The target is a chromosome replication initiation inhibitor protein from the Vibrionaceae, possibly a single domain of it.

Target sequence: MTNQEHVRPVSMSIATNADSLATWLLPALDKVMKSRQVELNLVIYGESRTLDKLKNGEVVGAISLEPQPITGCSAEYLGQMEYLCVASPEFYQKYFAKGVTPRSLIKAPAVSYDQYDELHNKFLWDYFAVPRDKVINHTVGSSEAFVRLALSGAAYCLIPRLQIISELESGALINMTPDFMLSYPIFWHHWQLETGVLLEISEAITAYAKSVLPQ

Its site combines helical residues (Pro102, Arg103, Ile106, Trp125 to Phe128, Lys134) with loop residues (Ala129 to Pro131, Asp179, Phe180) and neighboring strands. The binder is a 70-residue miniprotein that faces this surface with two helices.

Starting binder: DREIRRELRRLARRIAILLRNLRIILFDAKNSDDDDDDDDEDEYEYFARQLRRQIPRLERRFIRLARRLQ

Backbone model:
Amino acid sequence: MTNQEHVRPVSMSIATNADSLATWLLPALDKVMKSRQVELNLVIYGESRTLDKLKNGEVVGAISLEPQPITGCSAEYLGQMEYLCVASPEFYQKYFAKGVTPRSLIKAPAVSYDQYDELHNKFLWDYFAVPRDKVINHTVGSSEAFVRLALSGAAYCLIPRLQIISELESGALINMTPDFMLSYPIFWHHWQLETGVLLEISEAITAYAKSVLPQ
Amino acid sequence: DREIRRELRRLARRIAILLRNLRIILFDAKNSDDDDDDDDEDEYEYFARQLRRQIPRLERRFIRLARRLQ
């Protein structure tokens, strides 16, 4: 009989959105991921399904815009995700030299996550009264690809400020609408009873997010 | 009260920006020199109509929320 059984770490899933995953979430989980105590599965769901995965027990926690906890869970405020509408200077000069207006926005190609990208659609509608179906809009399921497309001069897009600090500082990307910024609260949802590594994950997420996100 | 005040500030900013966009559209429509492009005329009318519909809805929402602070 061999005593060399390999004991796997506990496997657990966390629901996230693409923007948190691309910015603050991985640094927040760095120590947990290096600890070898857990095997993490970080999964992007649509906002409307994210809390259902927590309710069903498919994830141990969820990052969501929803402030209200579901029964048996807590929702901890993490801070504000801030978004800028950006383009390369060349793209801006080509399409927006006379201003960012409803008419210029429908002539310039945009990129968004998909046709149901609520943040992008809300930017267009809330500030310009532009419906999504009037915009030339590429769709790409990767926020890192947004940055590449914007830098190449192919499109304008909404990107988290945290994701593009260097590009803003160098001038490789410019903020198209400096007089306003989209900002949305994000919350960490988790079951109220937490011990062990689950508590460590929740403490890591909340402490790091609060240290880097505006409140 | 804090959440209501935050939403009031957000609504005020939206209304101000939408009013600016309406002024731009109306200015551009008066100063358009394109006699051969009916599509441009339709765009000005379309956006002016959308802005004129949206702004009063937001103003009413602003007033409704402001009353909750009393």

All structures and binding effects described here are computed rather than measured. Each round modifies the parent sequence, meaning the best design so far. Residues mentioned with numbers above 70 belong to the target, and the rest to the binder.

## Round 1: Phe47 and Gln54

This round tests p.Phe47Asp + p.Gln54Met in helix 2. Phe47 rests against the target's Pro102, Arg103, Ile106 and Val130, while Gln54 only grazes Trp125, Asp126 and Ala129. The predicted call is greatly reduced binding, and the parent stays.

The variant cannot be placed on the target with confidence. Putting a carboxylate into a largely nonpolar patch is a likely cause, though the two replacements are not separated.

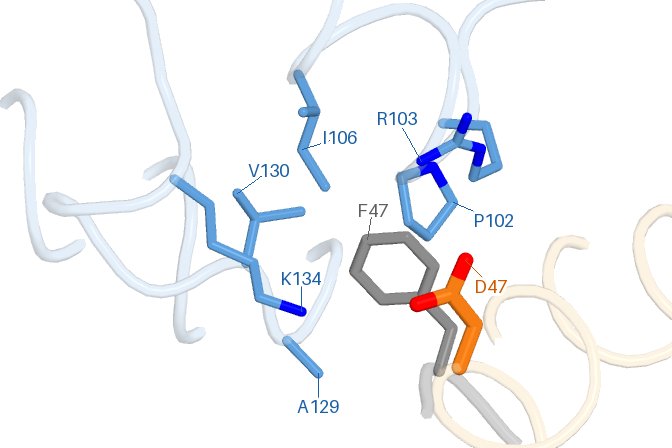
Close-up of p.Phe47Asp with target Pro102, Arg103, Ile106 and Val130; the old side chain is gray, the new one orange and the target's residues blue. Only one of the repeated predictions is pictured each time, with dashes for its possible hydrogen bonds; the text follows the consensus of the predictions, so the two can differ.

## Round 2: Arg14 and Phe47

In p.Arg14Ile + p.Phe47Leu, the same ring changes along with a helix 1 arginine. Arg14 lies against target Asp126 and Tyr127, forming a salt bridge and a backbone hydrogen bond with Asp126. The variant's predicted affinity sinks below the parent's, so it is dropped.

Ile14 touches only Tyr127, and Leu47 reaches only Pro102 and Ile106. Either loss could outweigh a new hydrogen bond from binder Gln54 to Trp125.

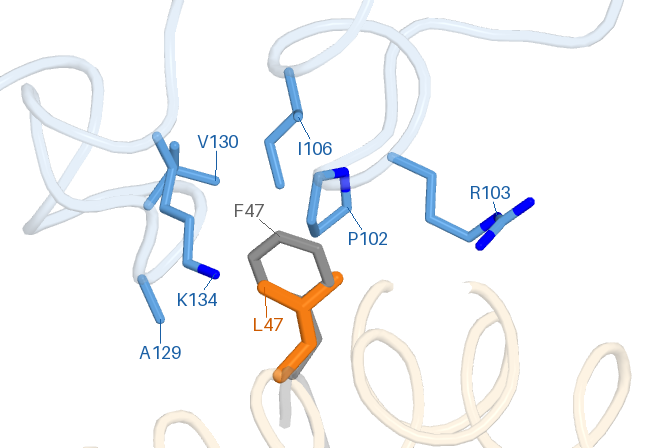
Close-up of p.Phe47Leu with target Pro102, Arg103, Ile106 and Val130.

## Round 3: Arg14 and Gln50

Next comes p.Arg14Gln + p.Gln50Ala, replacing the arginine paired with Asp126 and a helix 2 glutamine that brushes target Trp125 and Ala129. Grafting these onto the parent improves its modelled grip, and the variant becomes the parent.

Gln14 gives up the salt bridge but keeps the backbone hydrogen bond and the packing on Asp126 and Tyr127. Ala50 remains marginal, and binder Leu18 loses Phe128. The salt bridge appears dispensable, but these contacts do not explain the gain.

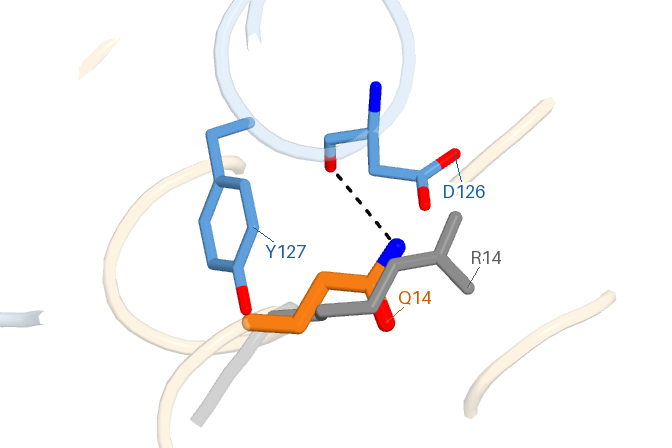
Close-up of p.Arg14Gln with target Asp126 and Tyr127.

## Round 4: Ile17

The replacement p.Ile17Ala shortens a helix 1 residue that lies against the target's Tyr127 and Phe180. The prediction is reduced binding, and Ile17 is kept.

Ala17 still touches both rings, and Leu18 regains Phe128. A methyl group probably covers too little of this aromatic surface to substitute for isoleucine.

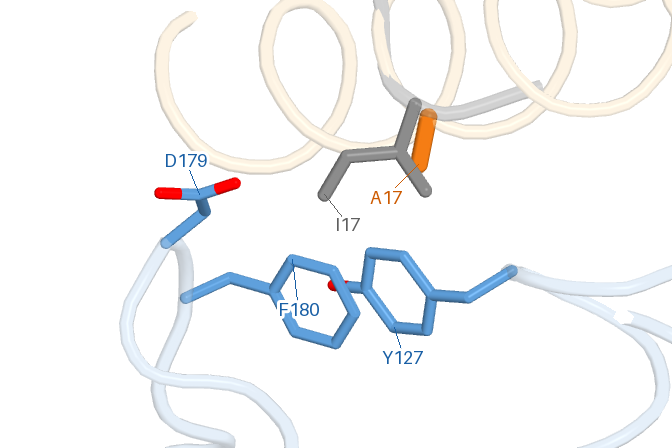
Close-up of p.Ile17Ala with target Tyr127, Asp179 and Phe180.

## Round 5: Glu43 and Leu58

Both parts of p.Glu43Asp + p.Leu58Lys fall in helix 2. Glu43 packs and forms a salt bridge with target Arg103, while Leu58 has no stable partner. Computed affinity rises above the parent's, and both replacements are carried forward.

Asp43 pairs with target Lys134 instead, and Lys58 lies against Asp126 in a new salt bridge. Binder Leu18 picks up Asp126 and Phe128, and Phe47 picks up Lys134, although Gln14 loses its backbone hydrogen bond. The added charge pairing plausibly helps, but neither replacement is tested alone.

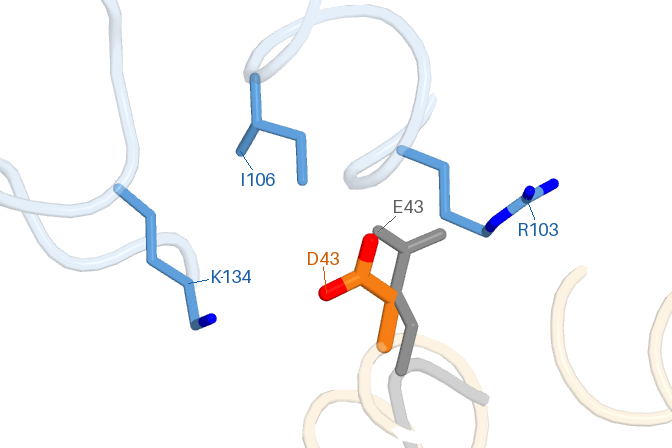
Close-up of p.Glu43Asp with target Arg103, Ile106 and Lys134.

## Round 6: Ile25

With p.Ile25Trp, a large ring replaces a helix 1 side chain that leans on target Arg103. The change greatly loosens the predicted grip and is discarded.

Trp25 sits against Pro102 instead, and binder Phe47 trades Arg103 for Ala129. The indole may be too bulky here, disturbing the packing around Arg103.

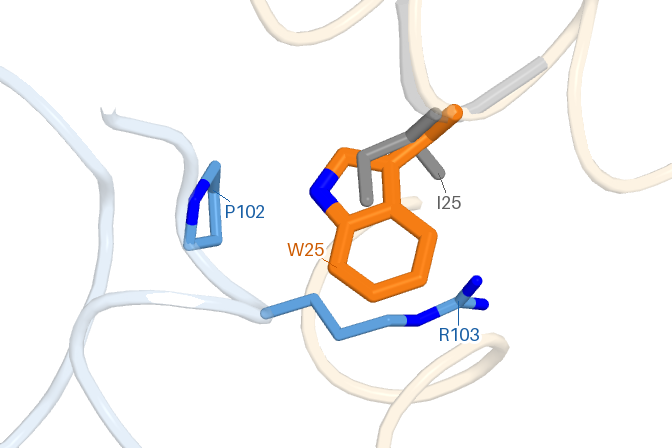
Close-up of p.Ile25Trp with target Pro102 and Arg103.

## Round 7: Tyr46 and Gln54

This round tries p.Tyr46Leu + p.Gln54Tyr in helix 2. Tyr46 covers target Pro131 and Lys134, and Gln54 now rests on Trp125 and hydrogen-bonds to its backbone. The calculation points to much weaker binding, so the parent stands.

Leu46 keeps only Lys134. Tyr54 touches Trp125 and Asp126, with its hydrogen bond going to Asp126. Elsewhere, Leu18 loses Phe128, Ile25 moves from Arg103 to Pro102, and Phe47 loses Lys134. The lost ring at 46, the added bulk at 54 or both may unsettle the fit.

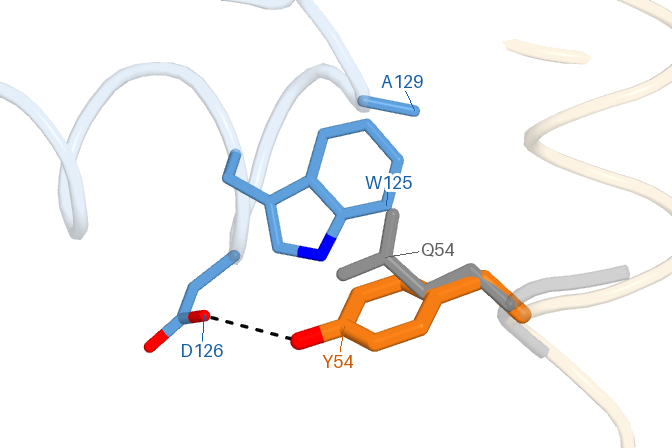
Close-up of p.Gln54Tyr with target Trp125, Asp126 and Ala129.

## Round 8: Leu51

The replacement p.Leu51Phe enlarges a helix 2 residue that touches target Ala129. Predicted affinity stays about level with the parent's, and Leu51 remains.

Phe51 also reaches Pro102 and Phe128, but neighboring Phe47 gains Ala129 while losing Arg103 and Lys134. The gains and losses may simply cancel.

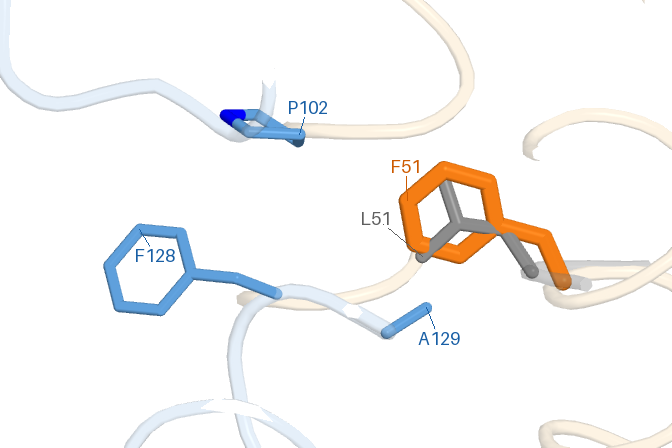
Close-up of p.Leu51Phe with target Pro102, Phe128 and Ala129.

## Round 9: Ala29

In helix 1, p.Ala29Leu alters a residue with no lasting target contact. Adding it loosens the modelled grip, and it is not kept.

Leu29 finds no partner either, so the contacts leave this result unexplained.

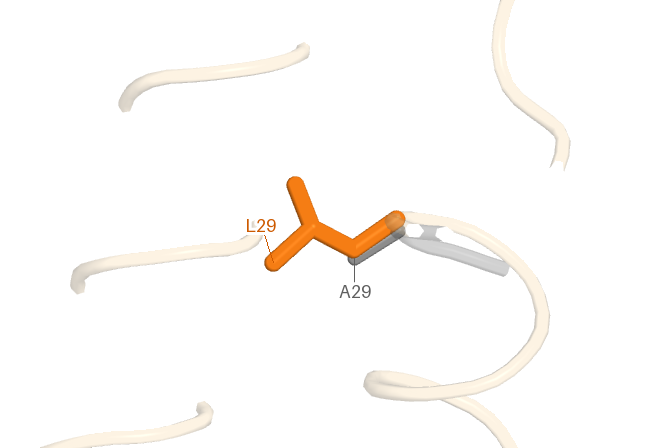
Close-up of p.Ala29Leu, with no target residue near enough to draw.

## Round 10: Asp40

The replacement p.Asp40Asn removes a charge from helix 2. Asp40 pairs with target Arg103 in the starting model but only grazes it in this comparison. The predicted call is essentially no change in binding, and the parent stays.

Asn40 is just as peripheral, suggesting that this charge contributes little.

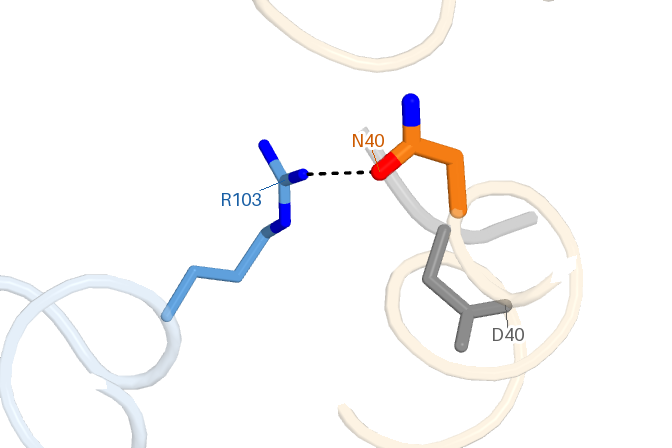
Close-up of p.Asp40Asn with target Arg103.

## Round 11: Phe47 and Gln54

With p.Phe47Met + p.Gln54Ser, the ring spanning target Pro102, Arg103, Ile106, Val130 and Lys134 changes together with the glutamine bonded to Trp125. Computed affinity falls far below the parent's, and the variant is dropped.

Met47 keeps Pro102 and Ile106 and adds Ala129, but misses the others. Ser54 has no steady contact, and binder Leu18 lets go of Asp126 and Phe128. A flexible chain probably covers less than the ring, and serine is probably too short, though their shares of the loss are unknown.

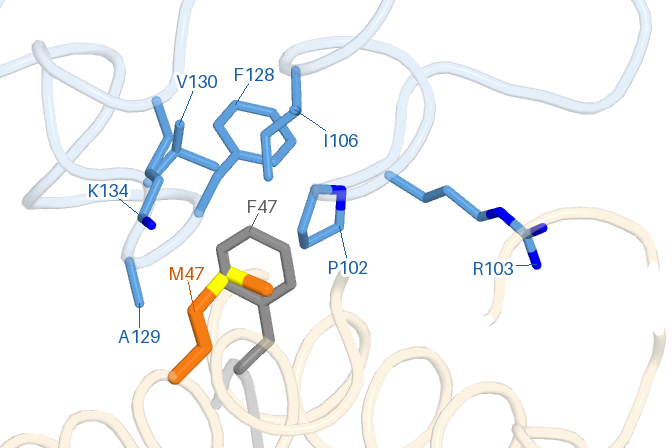
Close-up of p.Phe47Met with target Pro102, Arg103, Ile106, Ala129, Val130 and Lys134.

## Round 12: Gln14

The replacement p.Gln14Lys returns a positive charge to the position lying against target Asp126 and Tyr127. Grafting it onto the parent weakens the predicted grip, so Gln14 stays.

Lys14 retains the packing and adds a salt bridge to Asp126. Binder Lys58 already pairs with that aspartate, so another cation may not repay the cost of shedding its water. A new salt bridge is not automatically a gain.

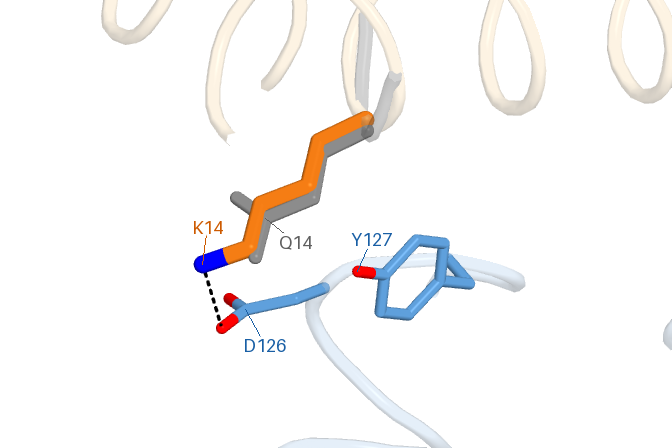
Close-up of p.Gln14Lys with target Asp126 and Tyr127.

## Round 13: Leu19

In p.Leu19Lys, a charged side chain replaces a helix 1 leucine that makes no steady contact with the target. The prediction is enhanced binding, and this variant becomes the parent.

Lys19 does not engage the target either, so any effect is presumably indirect. Lysine may suit the binder's own surface better, but the contacts cannot confirm that.

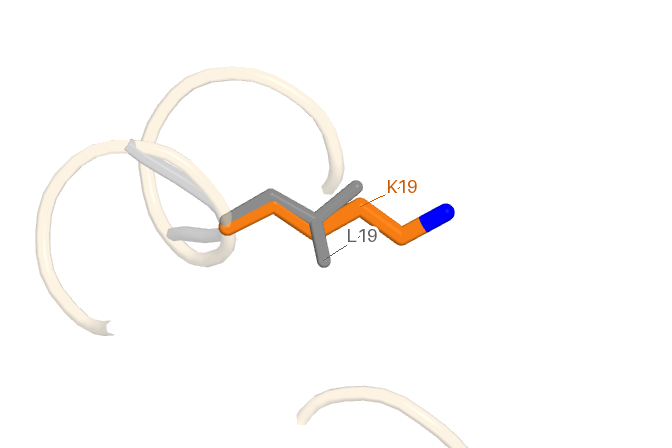
Close-up of p.Leu19Lys, with no target residue near enough to draw.

## Round 14: Tyr46 and Arg61

The pair p.Tyr46Phe + p.Arg61Glu removes the hydroxyl from the ring on target Pro131 and Lys134, and reverses a helix 2 charge that has no stable target partner. Modelled affinity holds roughly level, and the parent is retained.

Phe46 keeps the same contacts and Glu61 makes none, suggesting that the hydroxyl is dispensable.

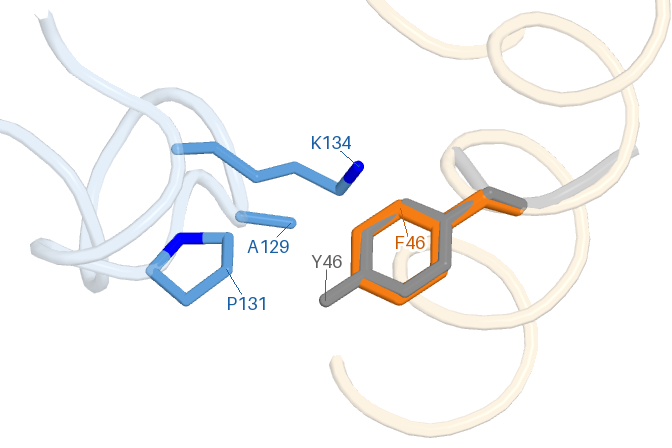
Close-up of p.Tyr46Phe with target Ala129, Pro131 and Lys134.

## Round 15: Ile17

The replacement p.Ile17Met puts a longer, unbranched chain where isoleucine meets target Tyr127 and Phe180. It leaves the predicted grip about the same and is not adopted.

Met17 holds both rings and reaches Phe128, while binder Arg13 loses Phe180. Unlike alanine, methionine seems to supply enough nonpolar bulk.

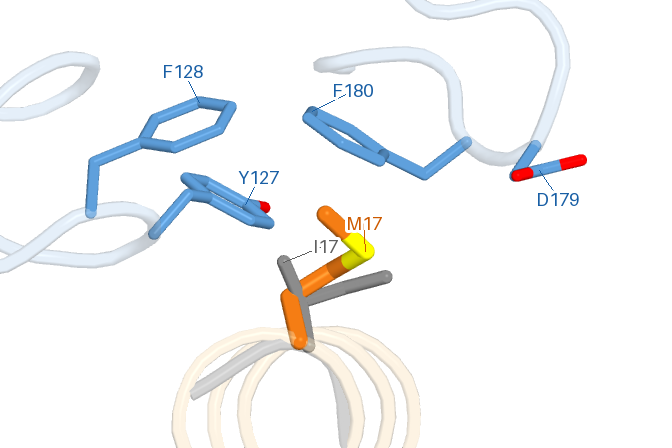
Close-up of p.Ile17Met with target Tyr127, Phe128 and Phe180.

## Round 16: Ile17 and Tyr46

This round combines p.Ile17Met + p.Tyr46Phe, at residues touching target Tyr127 and Phe180, and Pro131 and Lys134, respectively. The computed call is little change in binding, so the parent stands.

Met17 again adds Phe128, Phe46 keeps its partners, and binder Phe47 gains Ala129. These conservative replacements appear to preserve the packing without improving it.

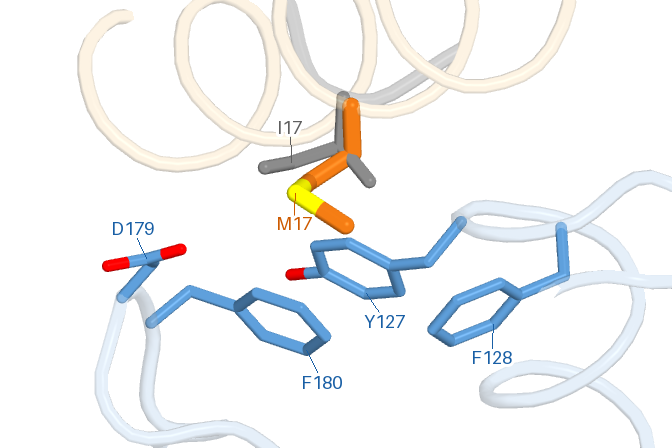
Close-up of p.Ile17Met with target Tyr127, Phe128 and Phe180.

## Round 17: Asp33

The replacement p.Asp33Ala lies in the loop between the binder's helices, at a residue with no lasting target contact. Predicted affinity stays close to the parent's, and Asp33 is kept.

Ala33 also stays clear of the target, consistent with a position that matters little to the interface.

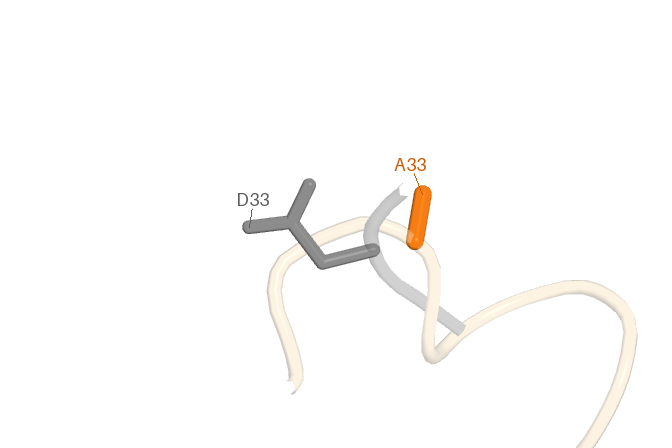
Close-up of p.Asp33Ala, with no target residue near enough to draw.

## The resulting design

The best design is the parent established in round 13, carrying p.Arg14Gln + p.Leu19Lys + p.Glu43Asp + p.Gln50Ala + p.Leu58Lys. It is predicted to bind far better than the starting binder, with a confidently modelled interface.

Final binder: DREIRRELRRLARQIAILKRNLRIILFDAKNSDDDDDDDDEDDYEYFARALRRQIPRKERRFIRLARRLQ

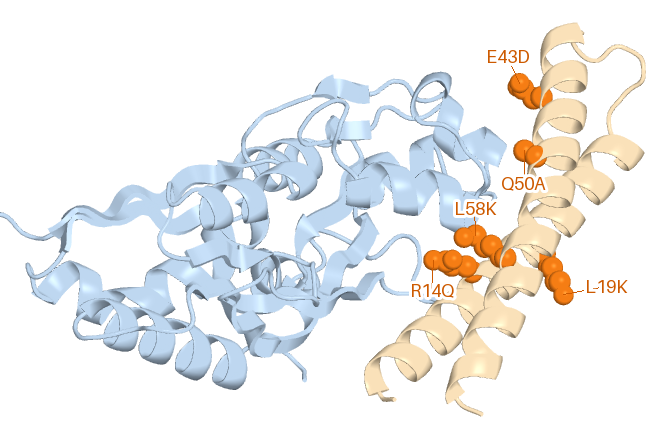
The whole final complex, with the target pale blue, the binder pale orange and the side chains that differ from the start as orange spheres.

## What this target wants

The predictions favor a nonpolar core with well-placed polar partners around it. On binder helix 2, they favor Phe47 over target Pro102, Ile106 and Val130, tyrosine or phenylalanine at 46 against Pro131, and Gln54 bonded to the Trp125 backbone. Every variant that replaces Phe47 or Gln54, or removes the ring at 46, fares worse, though always with a second replacement present. Position 51 accepts leucine or phenylalanine.

On helix 1, they favor isoleucine or methionine at 17 against target Tyr127 and Phe180, isoleucine at 25 beside Arg103, and neutral glutamine at 14. Lys58, paired with Asp126, is favored together with Asp43, although the latter's bridge to Lys134 does not persist in the final model. Lys19 is favored away from the interface.

The final model also has binder Leu18 and Asn21 against target Tyr127 and Phe128, Arg20 paired with Asp179, Tyr44 bonded to Arg103, and Arg6 and Arg10 bonded to the backbone at Gln215 and Ser183, respectively. None of these is tested by replacement.

The predictions argue against alanine at 17, tryptophan at 25, leucine at 29, lysine at 14 alongside Lys58 and, probably, an acid at 47. They also show that extra contacts alone need not make a better design.